The chemical problem at this site was to cover exposed nonpolar side chains while accommodating the lysines and arginine beside them, on a surface made partly of helices and partly of loops rich in proline and glycine. The target was a sulfurtransferase from Pseudomonadota, possibly a single domain of it, and the binder was a helical miniprotein of 93 residues. All structures and binding outcomes here were computed, and none was measured.

Target sequence: MSDFPYAPAGWSVSDAEAIAAKEGINLTDDHWELIRALQEYYSKAEFPKLREITDALEERFHAKGGMKYLHMAIPAGPIAQGCRLAGLKVPAGSIDPSFGTAA

Starting binder: DTKEEKQDELYESLEEIDKQYKKYAEDFSDEKYEQFDGILQFLLIKGFQLLNGKISEEEYFSYFERAEEKLEDEKVRKLFRDWKKDIKRIINQ

The two are predicted to dock like this:
Amino acid sequence: MSDFPYAPAGWSVSDAEAIAAKEGINLTDDHWELIRALQEYYSKAEFPKLREITDALEERFHAKGGMKYLHMAIPAGPIAQGCRLAGLKVPAGSIDPSFGTAA
Amino acid sequence: DTKEEKQDELYESLEEIDKQYKKYAEDFSDEKYEQFDGILQFLLIKGFQLLNGKISEEEYFSYFERAEEKLEDEKVRKLFRDWKKDIKRIINQ
Repeated sequence: MSDFPYAPAGWSVSDAEAIAAKEGINLTDDHWELIRALQEYYSKAEFPKLREITDALEERFHAKGGMKYLHMAIPAGPIAQGCRLAGLKVPAGSIDPSFGTAA
Repeated sequence: DTKEEKQDELYESLEEIDKQYKKYAEDFSDEKYEQFDGILQFLLIKGFQLLNGKISEEEYFSYFERAEEKLEDEKVRKLFRDWKKDIKRIINQ
């Protein structure tokens, strides 16, 4: 509970674990921190924007190398996959790599 | 690792394109900026799929062409075409 203070209603760690299994990934400390960062941003943003999310993640992961680090660690896409893991709607500007057409 | 080196170089090429775009787009609306950021991230992610053997080169560049068609500004389109050449160099090295 305290590890995810901004979790959307009804979300639990088991939801992220089910999605990770479905998508064939192992959840790491980076994934959990990514989930926390995304949930916090969405809790405070009226209209989630891709650029604002990118800036928030760049700041949160700055010590590790920011968005470059996240894209290397999470090659399926840190924002789209992170939002799915976090129980959040993928933002309108983000293109989910699971579909076969350009936005 | 050759794959990891190509992934790193691909990301660096994205950073360069983003810098060039910002020079041209000082007065662009938030919507235009969001669209460009979305397209860059999409093509990076698909590029990683290509490098991991998940999609073919033909499929990758079909995504690139469709993404390019969404761009209305001719300077930005030229920037994208130049970036495509750089990506081809990276994946074929």

Initially, the binder's first helix lay against target Met67, Lys68, His71 and Met72. Its second ran from target Lys49, Leu50 and Arg51 past His71 and also met the loop bearing Ile95 and Pro97.

Introducing leucine 44 to phenylalanine and lysine 70 to serine was predicted to lower binding sharply. Binder Leu44, in helix 2, had rested on target His71, while Lys70 in helix 3 had no lasting partner. The mutant found no reliable placement. The larger ring may have fitted poorly beside the histidine, but neither swap was isolated.

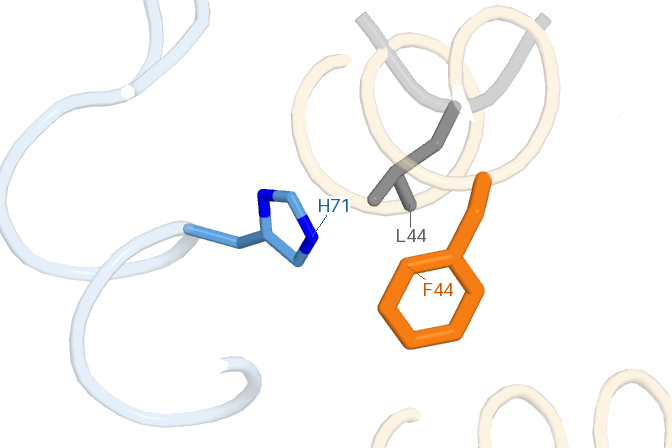
Leucine 44 to phenylalanine near target His71, with the old side chain gray, the new one orange and target residues blue. Throughout, dashed lines are the polar contacts of just the one model drawn; the text counts only contacts that most of the models share.

Carrying tyrosine 11 to methionine and leucine 44 to glutamine, the binder was modelled to interact far more weakly than the running best. Tyr11, in helix 1, had covered target Met67, Lys68 and His71. Trading its flat ring for a flexible chain, and making position 44 polar, plausibly eroded packing around that histidine. The binding geometry became uncertain.

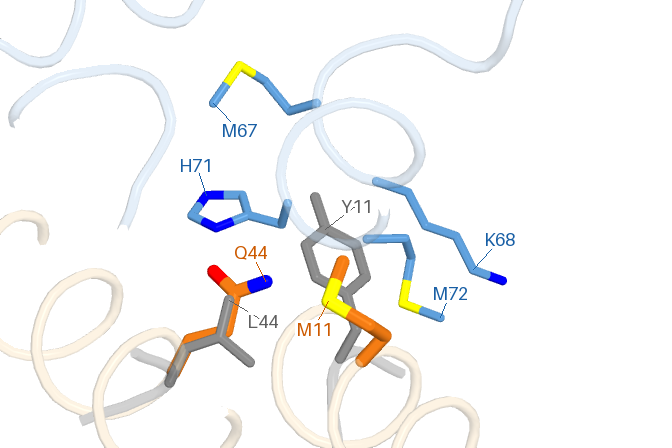
Tyrosine 11 to methionine and leucine 44 to glutamine, overlaid on the earlier pose, with target Met67, Lys68, His71 and Met72.

In the mutant with glutamine 41 to aspartate and arginine 66 to lysine, the predicted interaction was strengthened. Gln41, in helix 2, had touched target Leu50 and hydrogen-bonded to Thr54, whereas Asp41 bonded to target His71. In helix 3, Arg66 had only grazed the target, but Lys66 lay against its Phe99, a contact suited to lysine's hydrocarbon stem. Binder Glu34 gained packing on target Gly93 but lost a backbone bond to Arg51, and binder Ile45 left target Ala76. Either swap could have helped, and both entered the running best.

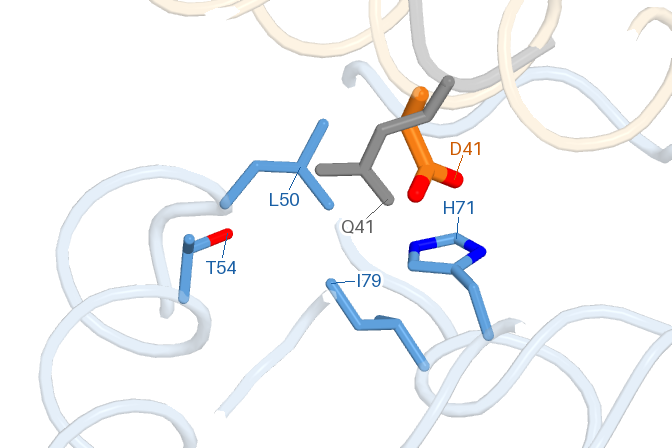
Glutamine 41 to aspartate, with target Leu50, Thr54, His71 and Ile79.

With aspartate 8 to asparagine and glutamate 34 to tryptophan, predicted affinity sank far below the running best. Asp8, in helix 1, had formed a salt bridge with target Lys68, which a neutral amide could not retain. Glu34, in helix 2, had hydrogen-bonded to the backbone of target Leu50 and Gly93, a role poorly suited to a bulky indole. No dependable complex emerged.

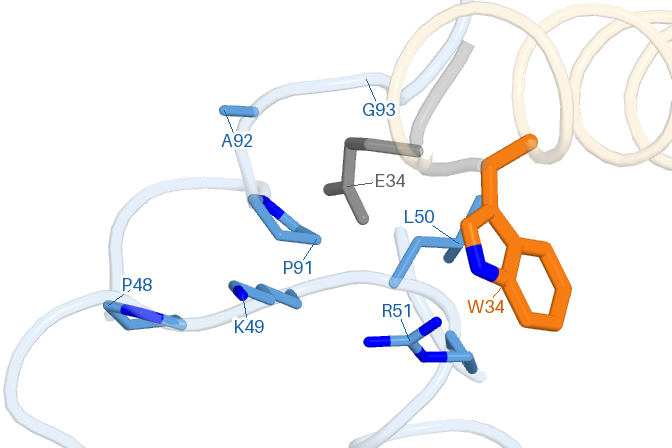
Glutamate 34 to tryptophan, with target Pro48 through Arg51 and Pro91 through Gly93.

Computed binding after isoleucine 39 to methionine and lysine 46 to aspartate, both in helix 2, was greatly reduced. Ile39 had only brushed target Ile95, but Lys46 had leaned on target Pro97 and bonded to its backbone. Aspartate is shorter and cannot donate that hydrogen bond, which may explain why the mutant's position was unresolved.

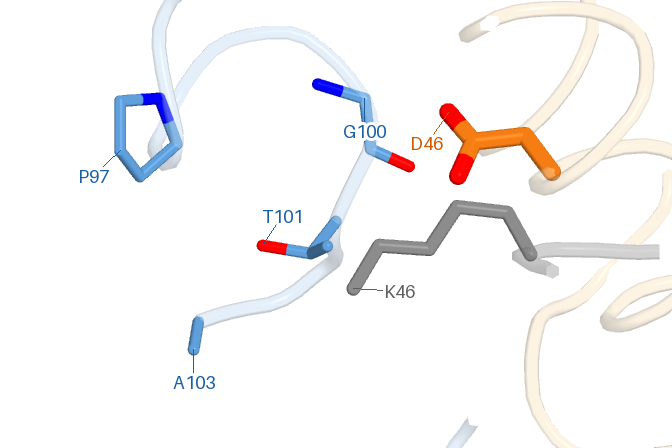
Lysine 46 to aspartate, with target Pro97, Gly100, Thr101 and Ala103.

When aspartate 8 to glutamate and leucine 44 to phenylalanine were made, binding was expected to be much poorer. Glu8 lay against target Lys68 and Met72 without the salt bridge, so keeping the charge had not kept the pairing. Phe44 still met target His71, but binder Asp41 lost its bond there. Both mutants containing Phe44 had now fared badly, casting suspicion on the ring.

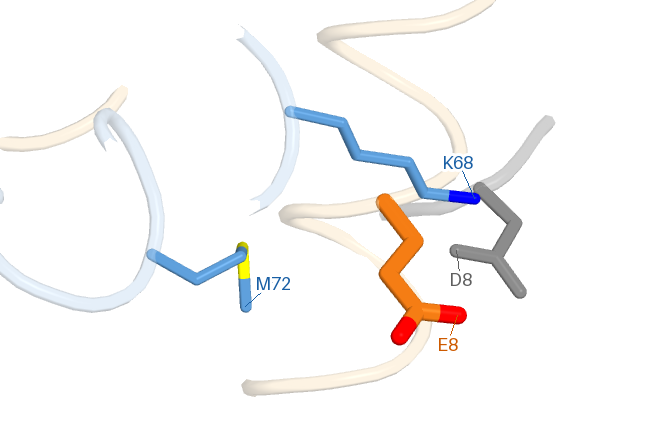
Aspartate 8 to glutamate, with target Lys68 and Met72.

Introducing tyrosine 11 to aspartate and glycine 38 to valine lowered predicted binding steeply. A small carboxylate replaced the ring on target Met67 and Lys68. Gly38, in helix 2, had skimmed target Leu50, Gly93 and Ile95, where a branched side chain might not fit. Either could account for the lack of a settled pose.

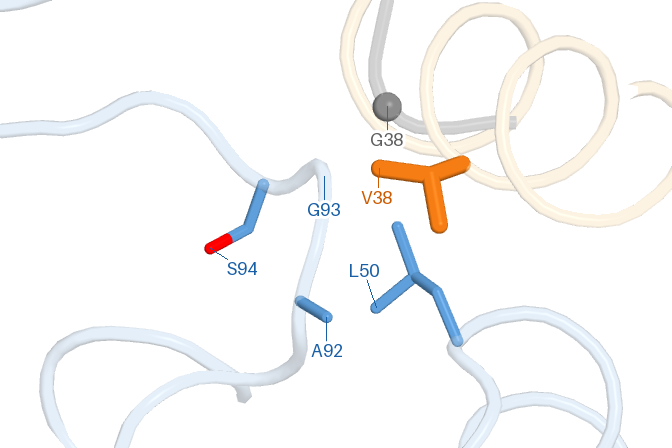
Glycine 38 to valine, with target Leu50, Ala92, Gly93 and Ser94.

Carrying phenylalanine 42 to isoleucine and phenylalanine 48 to tyrosine, the binder formed a much weaker modelled interaction than the running best. Within helix 2, Phe42 had spanned target Ile95, Pro97 and Phe99, and Phe48 had covered target His71 and Met72. Lost ring surface or an awkwardly placed hydroxyl could have been responsible, but the complex was too uncertain to tell.

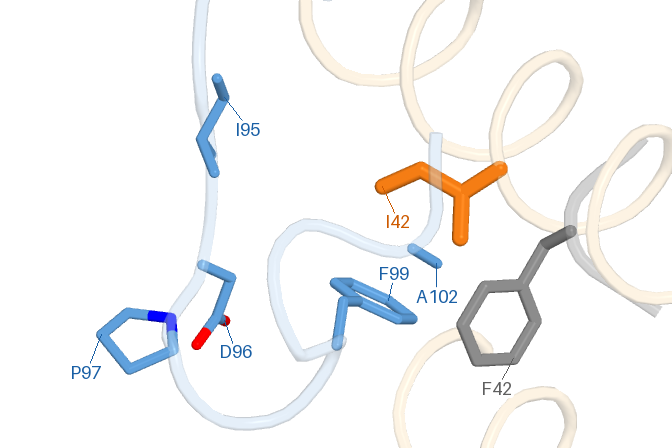
Phenylalanine 42 to isoleucine, with target Ile95, Asp96, Pro97, Phe99 and Ala102.

In the mutant with tyrosine 11 to isoleucine and aspartate 37 to glutamine, the computed interaction was severely weakened. Isoleucine offered target Met67 and Lys68 a nonpolar group but no flat face. Asp37, in helix 2, had touched target Leu50, and its replacement removed a negative charge near target Arg51. This mutant could not be placed reliably either.

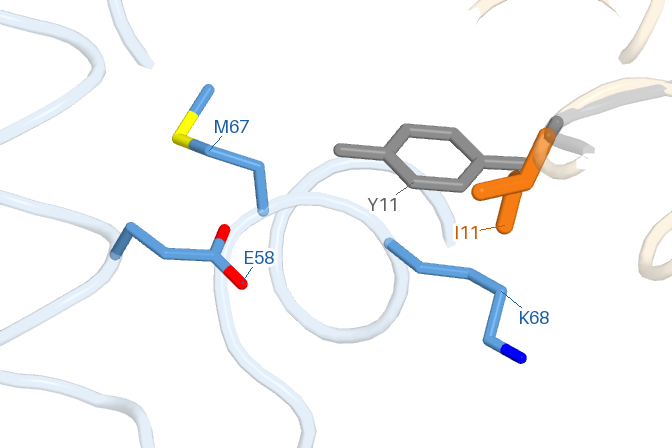
Tyrosine 11 to isoleucine, overlaid on the earlier pose, with target Glu58, Met67 and Lys68.

With isoleucine 39 to methionine and lysine 66 to tyrosine, expected affinity fell below the running best. Met39 made fuller contact with target Ile95, and Tyr66 stayed on target Phe99, whose backbone gained hydrogen bonds from binder Lys46 and Tyr63. Binder Asp41 lost its bond to target His71, but otherwise the contacts offered little explanation.

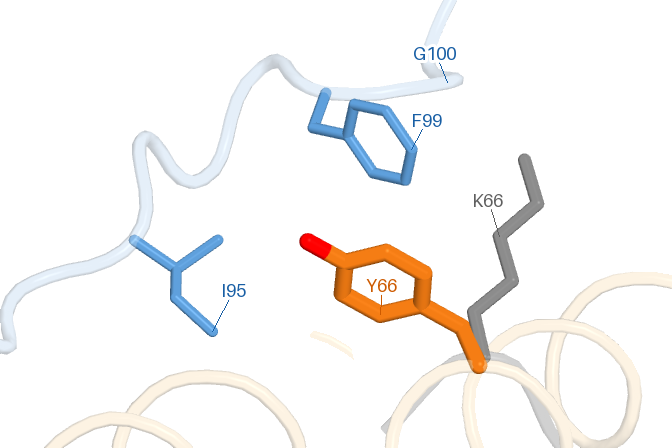
Lysine 66 to tyrosine, with target Ile95, Phe99 and Gly100.

Modelled binding after glutamate 34 to valine and leucine 44 to arginine was much reduced. Val34 touched only target Ala92, giving up the backbone bonds and the packing on Lys49, Leu50 and Gly93. Arg44 remained on target His71 but brought positive charge to an already basic surface. Binder Asp41 lost its hydrogen bond, and binder Phe42 parted from target Phe99.

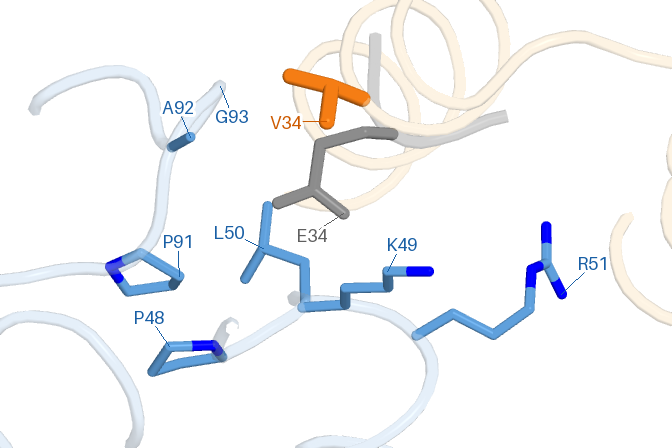
Glutamate 34 to valine, with target Pro48 through Arg51 and Pro91 through Gly93.

Once glutamate 34 to lysine and aspartate 37 to glutamate were made, binding was predicted to be far poorer. Lys34 put a positive charge near target Lys49 and Arg51 and could not accept backbone hydrogen bonds. That seemed more disruptive than lengthening the acid beside target Leu50, though no trustworthy pose was available to check.

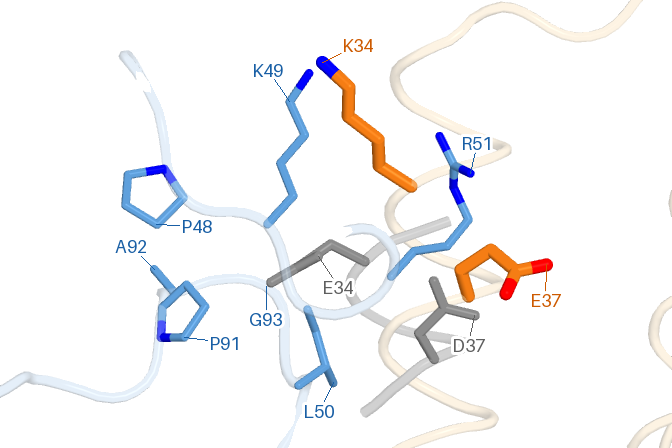
Glutamate 34 to lysine and aspartate 37 to glutamate, with target Pro48 through Arg51 and Pro91 through Gly93.

Introducing isoleucine 39 to phenylalanine and phenylalanine 48 to methionine was computed to lower binding greatly. Phe39 settled onto target Ile95, while Met48 kept target Met72 but let go of His71, as did binder Asp41. Added contact at the loop apparently did not compensate for thinner coverage of the histidine.

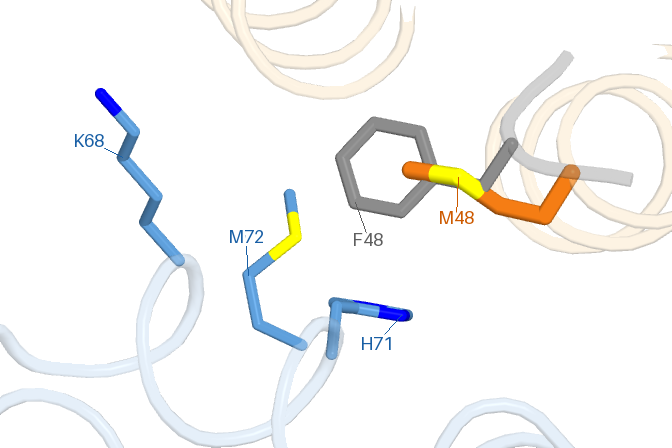
Phenylalanine 48 to methionine, with target Lys68, His71 and Met72.

Carrying phenylalanine 42 to valine and lysine 66 to valine, the binder was expected to interact more weakly than the running best. Val42 scarcely reached target Ile95, and Val66 had no consistent partner, so both left target Phe99. The shorter side chains presumably could not reach across to the loop. Binder Asp41 again lost its hydrogen bond.

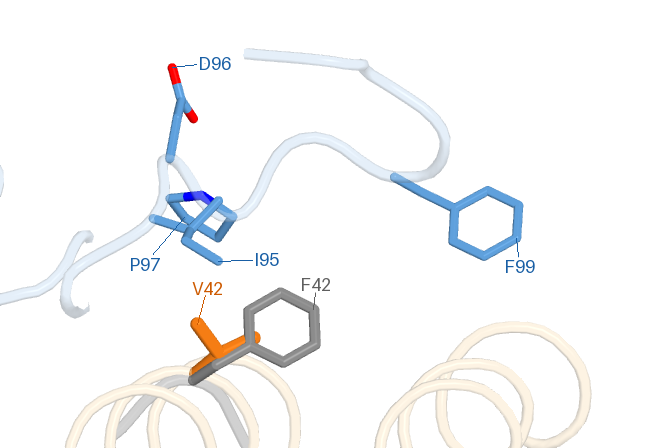
Phenylalanine 42 to valine, with target Ile95, Asp96, Pro97 and Phe99.

In the mutant with tyrosine 11 to leucine and lysine 70 to arginine, the predicted interaction was greatly weakened. Lys70 had only grazed target Ile95, whereas Tyr11 had been seated on target Met67 and Lys68. No clear arrangement was found, and losing the ring was again a plausible cause.

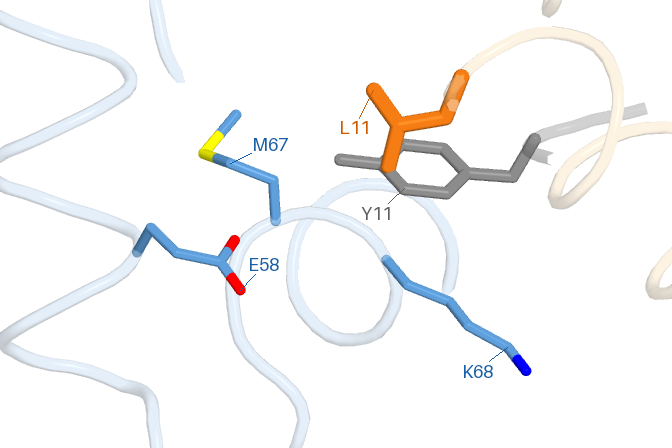
Tyrosine 11 to leucine, with target Glu58, Met67 and Lys68.

With tyrosine 11 to phenylalanine and alanine 67 to leucine, computed affinity rose above the running best. Phe11 kept the packing on target Met67 and Lys68, suggesting that the hydroxyl was dispensable. In helix 3, Leu67 reached target Phe99, a nonpolar contact that alanine had not made, and binder Lys66 gained a backbone bond to target Gly100. Binder Asp41 lost its bond to target His71 here too, so that bond was apparently not essential. Both swaps were carried forward.

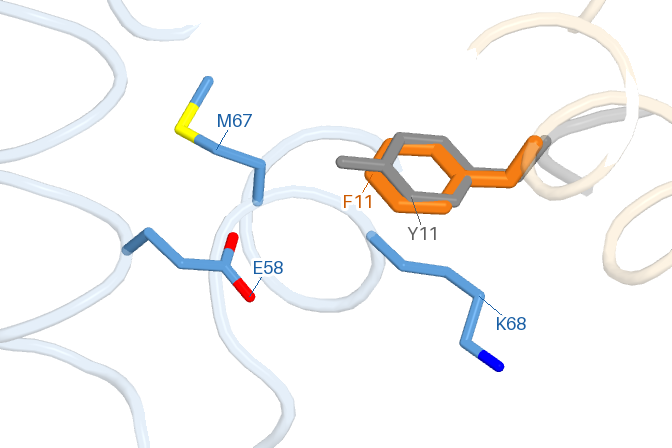
Tyrosine 11 to phenylalanine, with target Glu58, Met67 and Lys68.

Predicted binding after phenylalanine 42 to aspartate and leucine 67 to asparagine was drastically reduced. Both binder residues had rested on target Phe99, with Phe42 also covering Ile95 and Pro97. Small polar groups were probably poor partners for this greasy patch, and the mutant had no convincing pose.

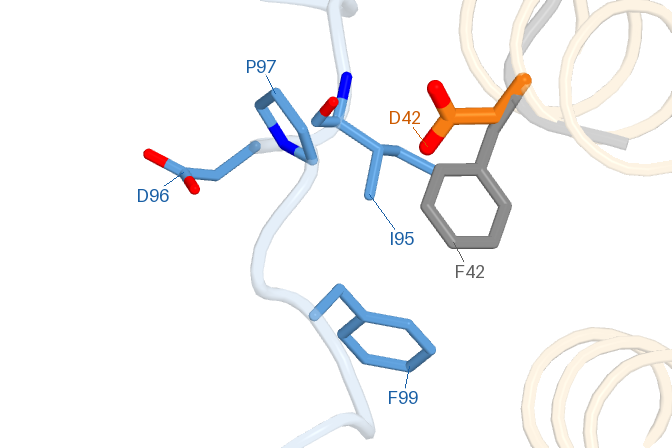
Phenylalanine 42 to aspartate, overlaid on the earlier pose, with target Ile95, Asp96, Pro97 and Phe99.

When aspartate 27 to asparagine and glutamine 35 to leucine were made, binding was expected to be better. Neither position, in a binder loop and helix 2 respectively, held a steady target contact before or after. Binder Lys22 gained packing on target Arg51 despite their like charges, but the contacts did not explain the improvement. Both swaps were kept.

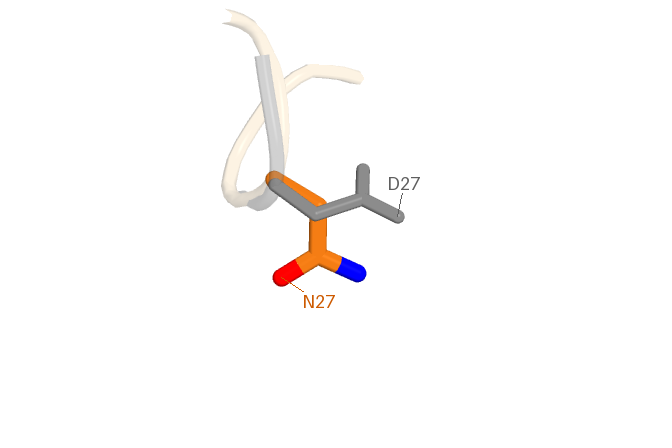
Aspartate 27 to asparagine, with no target residue close enough to draw.

This mutant was the best overall, with a confidently modelled interface and predicted binding far better than at the start. It carried Phe11, Asn27, Leu35, Asp41, Lys66 and Leu67.

Final binder: DTKEEKQDELFESLEEIDKQYKKYAENFSDEKYELFDGILDFLLIKGFQLLNGKISEEEYFSYFEKLEEKLEDEKVRKLFRDWKKDIKRIINQ

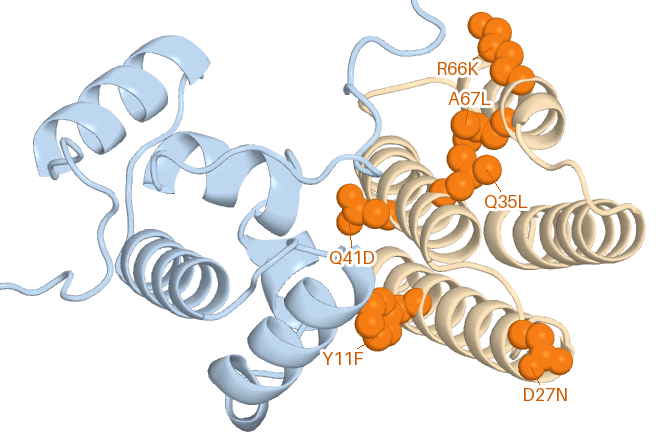
The final complex, with the target pale blue, the binder pale orange and side chains that differ from the start as orange spheres.

Because swaps always came in pairs, preferences at single positions remained inferences. The predictions favored nonpolar coverage of two target patches. On the helical patch from Met67 to Met72, that meant an aromatic ring at binder position 11, leucine at 44 and phenylalanine at 48. On the loop around target Ile95 and Phe99, it meant binder Phe42 and Leu67, with Lys46 and Lys66 long enough to pack and bond to the backbone. Acids suited the basic residues: in the final model, binder Asp8 paired with target Lys68, Asp30 with Lys49, and Asp18 and Asp37 with Arg51, while binder Glu34 held the backbone of target Leu50 and Gly93. The predictions argued against removing the rings at binder positions 11, 42 and 48, replacing Asp8, Glu34 or Leu44, shortening Lys46, or crowding Gly38.